Side-chain substitutions in a nanobody against a Cyanovirin-N domain protein

The target is a Cyanovirin-N domain-containing protein from Staphylotrichum: MESFSNFHTSAKDIRVEEGHILAARLYDPLDKRSHYTSIDLNHCIGNVDGHFQWGAENFTESAENIRLSLEGPDSVPMLHAELKNSRGQFVDAEVNLSEHIGNRDASFLLDPECRPRSSM

The starting binder is a nanobody (VHH): DVQLQASGGGSVQAGGSLRLSCVASQNISDFADMGWYRQVPGSQRERVALIQGGRIESAGSVEGRFTISRDNAKNSIYLQMNNLKPEDSAVYYCRAISEGFYWGQGTQVTVSS

Modelled complex:
Amino acid sequence: MESFSNFHTSAKDIRVEEGHILAARLYDPLDKRSHYTSIDLNHCIGNVDGHFQWGAENFTESAENIRLSLEGPDSVPMLHAELKNSRGQFVDAEVNLSEHIGNRDASFLLDPECRPRSSM
Amino acid sequence: DVQLQASGGGSVQAGGSLRLSCVASQNISDFADMGWYRQVPGSQRERVALIQGGRIESAGSVEGRFTISRDNAKNSIYLQMNNLKPEDSAVYYCRAISEGFYWGQGTQVTVSS
Repeated sequence: MESFSNFHTSAKDIRVEEGHILAARLYDPLDKRSHYTSIDLNHCIGNVDGHFQWGAENFTESAENIRLSLEGPDSVPMLHAELKNSRGQFVDAEVNLSEHIGNRDASFLLDPECRPRSSM
Repeated sequence: DVQLQASGGGSVQAGGSLRLSCVASQNISDFADMGWYRQVPGSQRERVALIQGGRIESAGSVEGRFTISRDNAKNSIYLQMNNLKPEDSAVYYCRAISEGFYWGQGTQVTVSS
């Protein structure tokens, strides 16, 4: 059964490159190895009024100080940034990247509900 | 583990000044990014001032009234707040970034009209 969440539980070396490329070594149960792969978060996350928004896009256009933090005892991959809100202020925002991203055979599996309509 | 202790908050009348201090538990020369943020209940933390890679920036919302500075010898950063307005009332936090992400405990600033 496919899971669209919790990629981090079968991942190593989780990082965000260039502010928007989520990269990791994901475990593939078919060959029992971990493989490098990546997904561009700008294709699935945007900024709506200073909040990360799944299903939107290009959050980096209005973000500063983007960073990843592995938080808590489960090393949950939290993306932090300062996002520009509708009043022009930069506000501190965060999102759990494992909310809508899973691992399918060493590939990032994005929740289909989070594909931005504007990119269709 | 890095600890940050912010102090210097208090009550002041509009037009007054306050200076906030934030003392780090380790050498602040190791931090690439340090800043001051403020928060009113129910809102996100707003960045008001930043030192990043030797650059100093302040938010447009404070209109040049706030100045951030650092003193590496005292492991401290400061926020000088002049010509305070009631809308500046908030809890103020300092933040440092290195390999980890560190927030200080907040200090309350209350500006009365």

The site lies mostly on target strands, which carry Arg67, Ser69, His80, Glu82 and Gln89 through Asp92, with Glu64 and Asn65 in a loop. Numbering is sequential along each chain, without an antibody scheme, and residues are the binder's unless assigned to the target. Every structure and outcome here comes from computation, not experiment.

At the start, framework residues Gln44 through Arg47 lie along the target's Gln89 to Asp92 strand, while Tyr37, Arg47 and CDR3's Arg95 converge on target Glu82. Gln52 hydrogen-bonds to target Asn65, and Ile97 and Phe101 rest against target Arg67. Each mutant is built on the current lead, initially this design, and compared with it.

1. With Q52E in CDR2, computed binding goes down. Gln52 hydrogen-bonds to target Asn65, whereas glutamate cannot donate a hydrogen bond and may be repelled by target Glu64. The mutant has no reliable pose to confirm this, and it is dropped.

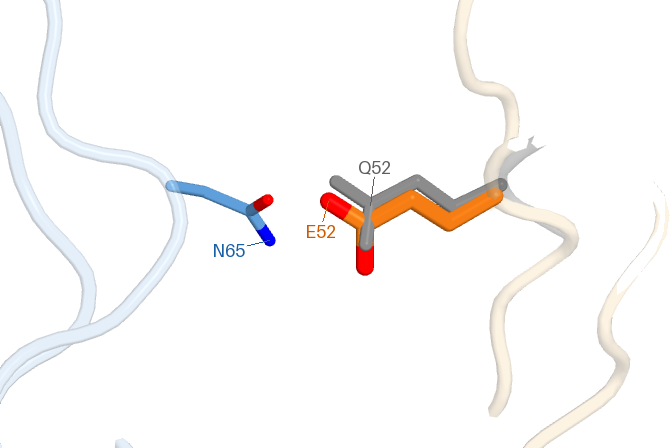
Q52E beside target Asn65, laid onto the lead's pose, with the old side chain gray, the new one orange and the target blue. Here and below, any dashes link polar atoms that lie close in one sampled model; the description keeps to bonds found in a majority of the models.

2. Combining Q52H with I97D in CDR3 gives a poorer predicted binder. The substitutions replace the amide that bonds to target Asn65 and the hydrocarbon that lies against target Arg67. The new contacts are uncertain, neither change can be blamed alone, and the lead stands.

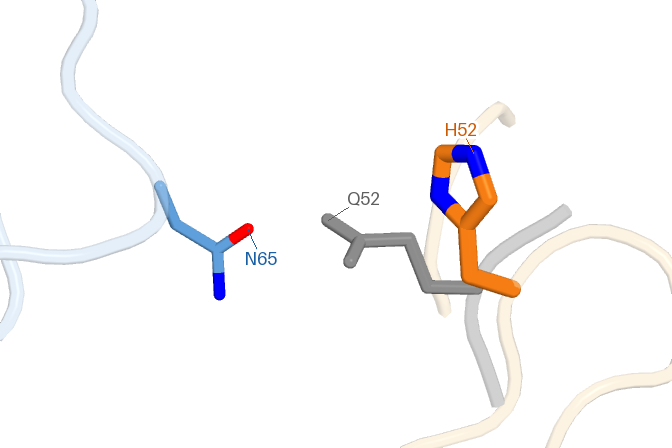
Q52H and target Asn65, with the mutant superimposed on the lead.

3. D33Q in CDR1 comes with E99G in CDR3, and the modelled interface improves. Asp33 only grazes target Asn65, but the longer, neutral Gln33 hydrogen-bonds to it. Position 99 has no steady contact in either form. Elsewhere, Glu46 gains a hydrogen bond to target Gln89, and Phe101 settles against target Asn65. Better reach or the removal of two negative charges could explain the gain, and both substitutions are carried forward.

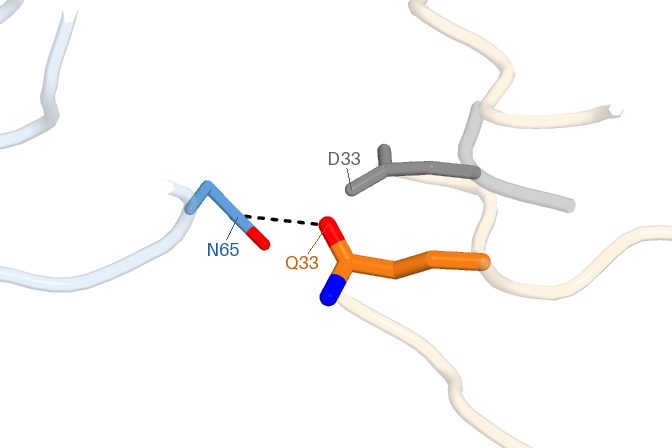
D33Q next to target Asn65.

4. The CDR3 mutant G100R ranks far lower. Gly100 has no stable target contact, and the arginine version cannot be placed with confidence, so the contacts do not explain the result. The current lead is unchanged.

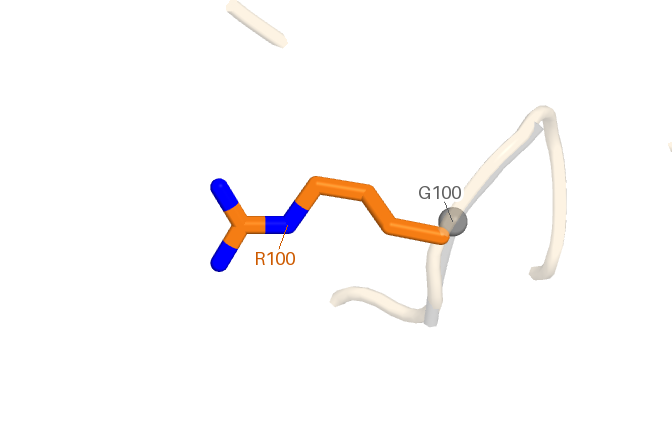
G100R laid onto the lead's pose, with no target residue close enough to draw.

5. Together, R95W and I97N in CDR3 are predicted to impair binding severely. Arg95 forms a salt bridge with target Glu82, which bulky, neutral tryptophan cannot reproduce, while Ile97 now only brushes target Asn65. The lost charge is a plausible cause, but no dependable pose emerges. Neither substitution is kept.

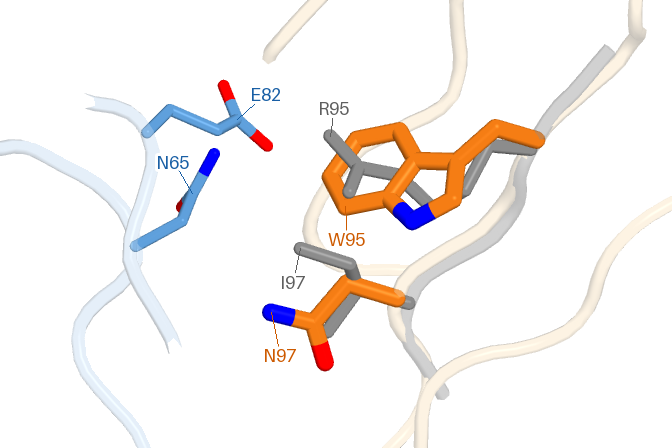
I97N and R95W on the lead's pose, with target Asn65 and Glu82.

6. Q33V, E57S, R95N and F101H span all three CDRs, and computed binding falls steeply. Ser57 removes an acid near target Glu64, which should be helpful in principle. However, the mutant also gives up Gln33's hydrogen bond to target Asn65 and Arg95's salt bridge, and alters the ring lying on target Asn65 and Arg67. Its placement is unresolved, and it is discarded.

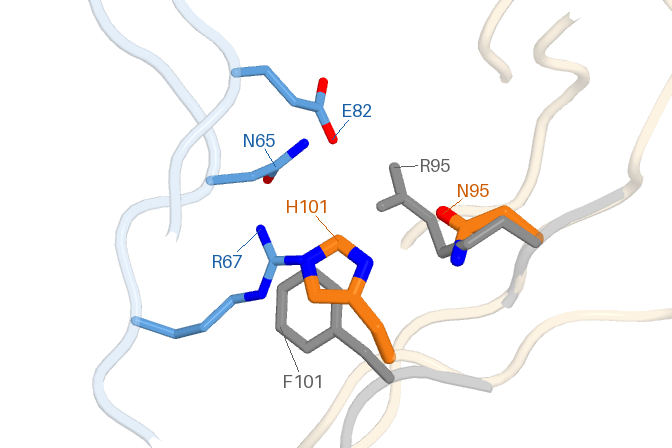
F101H and R95N overlaid on the lead, near target Asn65, Arg67 and Glu82.

7. The CDR1 substitution A32E makes a much better predicted binder. Ala32 has no lasting contact, whereas Glu32 forms a salt bridge with target Arg67, and Phe101 gains packing against target His80. Glutamate probably supplies both the charge and the length to pair with an arginine that the lead has mainly met through packing. This mutant becomes the current lead.

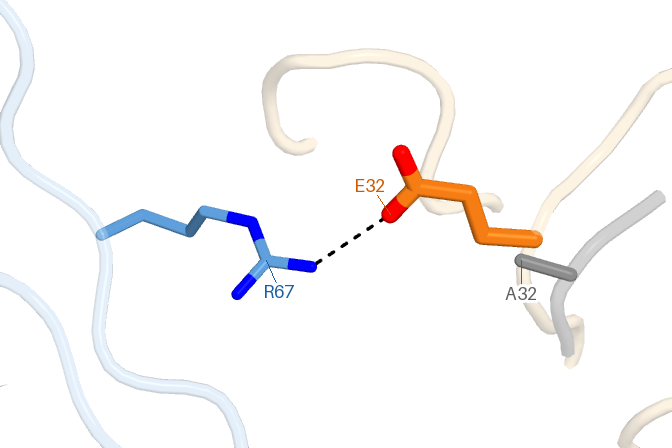
A32E with target Arg67.

8. Under Q33L, R95H, G99S and F101P, the modelled interface deteriorates sharply. Leucine cannot keep Gln33's hydrogen bond, and mostly neutral histidine is an unlikely substitute for Arg95 opposite target Glu82. Proline removes the aromatic ring covering target Asn65, Arg67 and His80, while Gly99 has only a glancing contact with target Arg67 to lose. No trustworthy pose results, and the lead stays.

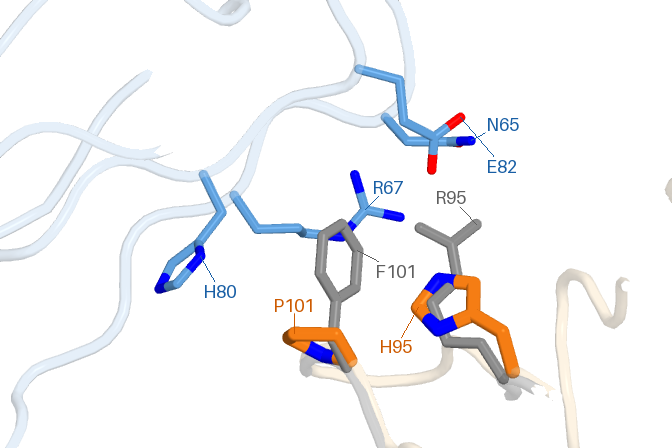
F101P and R95H on the lead's pose, among target Asn65, Arg67, His80 and Glu82.

9. The mutant carrying F31L, Q52K, S98K and G100R ranks higher. Positions 31, 52 and 98 make no steady contact before or after, since Gln52 has already lost its original hydrogen bond. Arg100, unlike glycine, packs against target Ser69. The added positive charge may suit this acid-rich site, but no single substitution can take the credit. G100R alone ranks far lower in mutant 4, so its effect appears to depend on the surrounding sequence. All four enter the current lead.

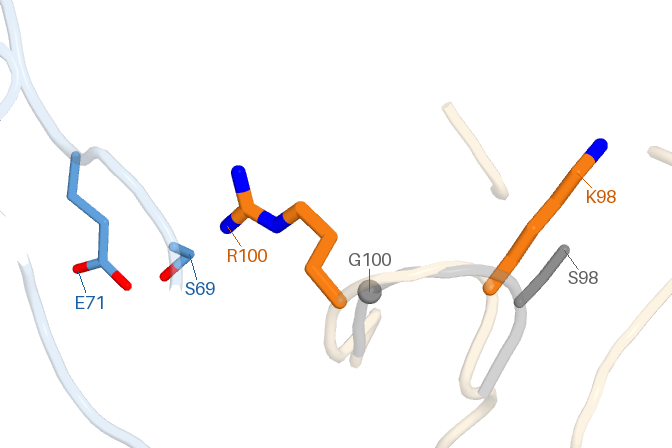
G100R and S98K with target Ser69 and Glu71.

10. R100M with F101L is predicted to impair binding. Met100 only skims target Ser69, where arginine packs. Leu101 keeps target Arg67 and His80 but loses target Asn65, and framework Trp103 loses its packing on target Asp92. This thinner coverage probably explains the decline, and the pair is set aside.

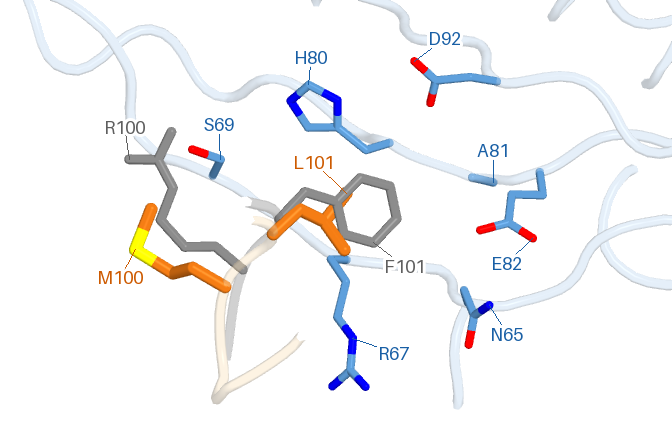
F101L and R100M with target residues including Asn65, Arg67, Ser69 and His80.

11. On its own, R95S sends computed binding far down. Serine is short and uncharged, so it cannot replace the salt bridge to target Glu82, and the complex no longer has a well-defined pose. This isolates the importance of Arg95 and suggests that its loss contributes in mutants 5, 6 and 8. The lead keeps arginine.

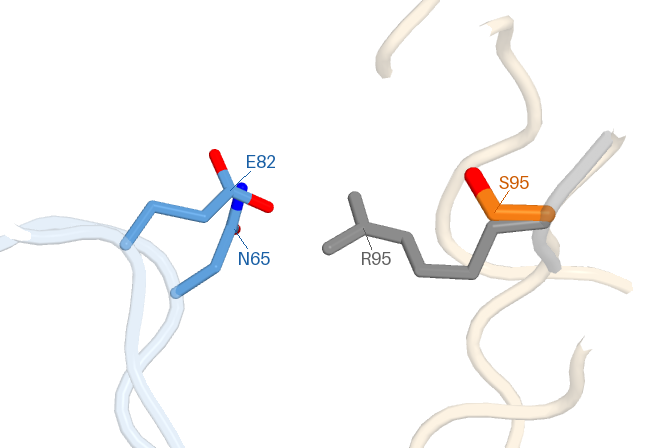
R95S superimposed on the lead, with target Asn65 and Glu82.

12. Pairing R95L with F101W yields a much poorer predicted binder, which is not kept. Leucine offers target Glu82 no charge, and tryptophan enlarges the ring resting on target Asn65, Arg67 and His80. The pose is uncertain, and losing Arg95 could suffice, so this says little about tryptophan.

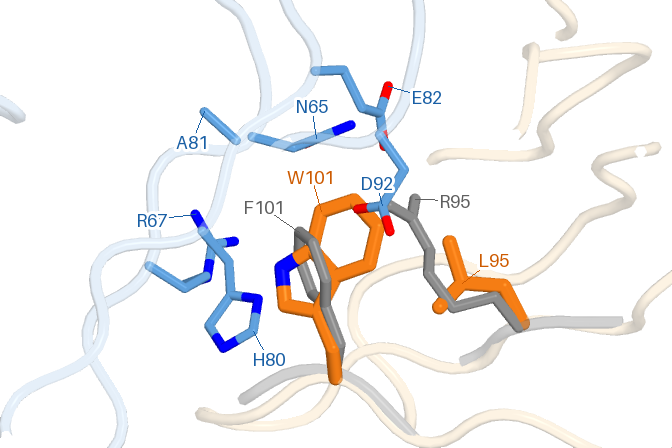
F101W and R95L on the lead's pose, near target Asn65, Arg67, His80 and Glu82.

13. With E32L, R95Y, I97V and F101L, the design ranks far below the current lead. Neutral side chains replace the salt-bridge partners of target Arg67 and Glu82, and two residues lying against target Asn65 shrink. The lost charge pairs are the likely cause, although the mutant cannot be reliably positioned. It is dropped.

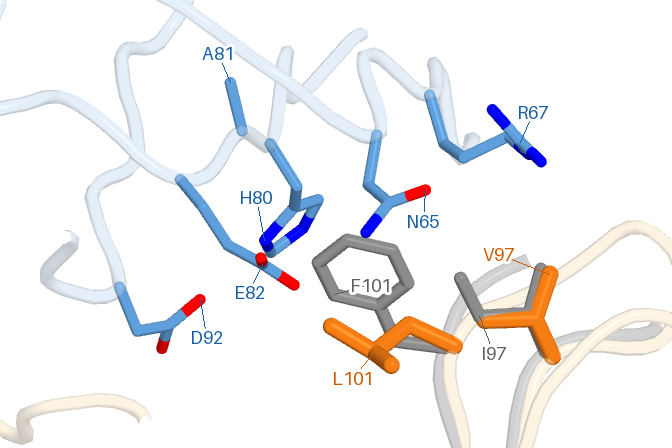
F101L and I97V overlaid on the lead, near target Asn65, Arg67 and His80.

14. After E32D, I97K, R100G and F101R, the modelled interface deteriorates greatly. Asp32 keeps the charge but loses the bridge to target Arg67, suggesting that length matters. Lys97 hardly reaches target Asn65, Gly100 leaves target Ser69, and Trp103 comes off target Asp92. Arg101 packs against target Asn65 and Arg67 and hydrogen-bonds to the former's backbone, but puts positive charge beside the latter. The lead is retained.

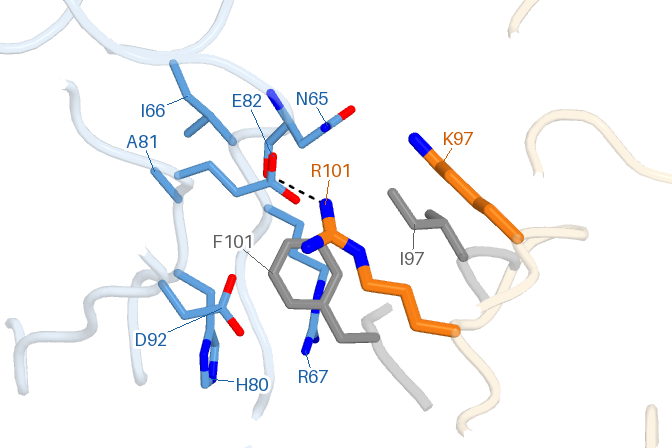
F101R and I97K with target residues including Asn65, Arg67 and His80.

15. Q33D, L50F, R100K and F101L bring a large drop in computed binding. Asp33 still hydrogen-bonds to target Asn65, but Leu101 loses that residue, and Phe50 in CDR2 lacks leucine's faint contact with it. Lys100 merely brushes target Ser69, and Gln44 loses its bond to the backbone of target Asp92. In exchange, Lys52 bonds to target Asn65, Ile97 meets target Arg67, and Glu57 is no longer close to target Glu64. These mixed changes do not readily explain so large a drop. None is adopted.

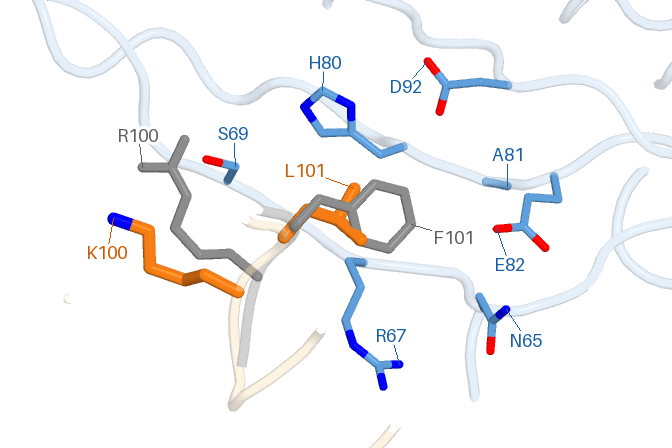
F101L and R100K with target residues including Asn65, Arg67, Ser69 and His80.

16. R95T plus R100H is predicted to impair binding heavily. Threonine cannot form the salt bridge to target Glu82, and histidine shortens the side chain that reaches target Ser69. As with every other Arg95 replacement, no convincing pose is found, and the lead holds.

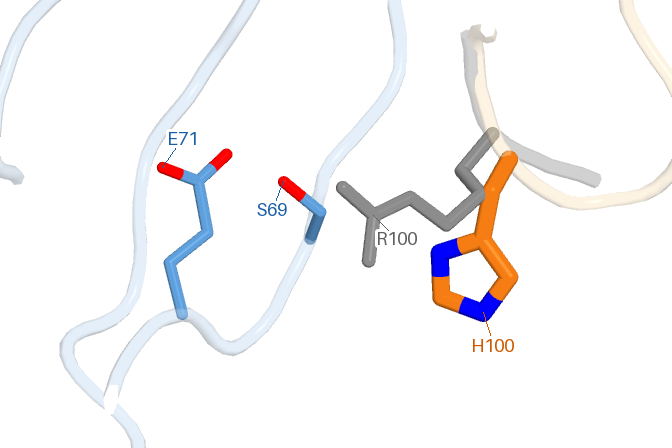
R100H laid onto the lead's pose, with target Ser69 and Glu71.

The best design is mutant 9, which ranks far above the start and carries F31L, A32E, D33Q, Q52K, S98K, E99G and G100R in a confidently predicted complex: DVQLQASGGGSVQAGGSLRLSCVASQNISDLEQMGWYRQVPGSQRERVALIKGGRIESAGSVEGRFTISRDNAKNSIYLQMNNLKPEDSAVYYCRAIKGRFYWGQGTQVTVSS

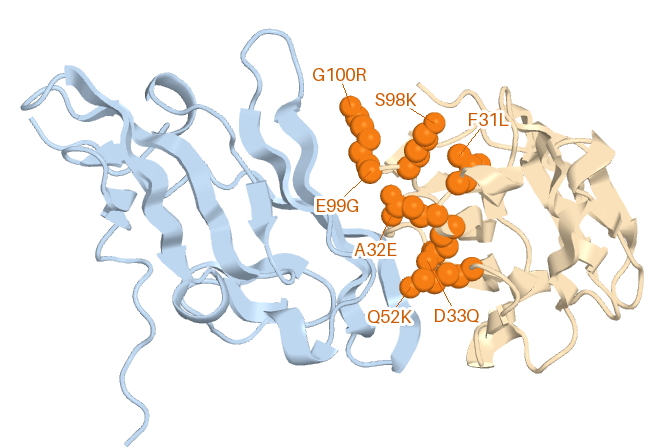
The whole final complex, with the target pale blue, the binder pale orange and side chains that differ from the start as orange spheres.

Against this target, the predictions favor two long, charged side chains: Arg95 opposite target Glu82, and Glu32 opposite target Arg67. Each is supported by a single substitution. Combined substitutions give more tentative support to an amide at position 33 and hydrophobic Ile97 for target Asn65, aromatic Phe101 across target Asn65, Arg67 and His80, and, in the final sequence context, Arg100 on target Ser69. Framework Tyr37, Gln44 through Arg47 and Trp103 supply further packing and polar contacts, though none is varied here.

The predictions argue most strongly against replacing Arg95. They also disfavor combinations that shorten or neutralize Glu32, or that exchange Phe101 for a smaller or positively charged side chain.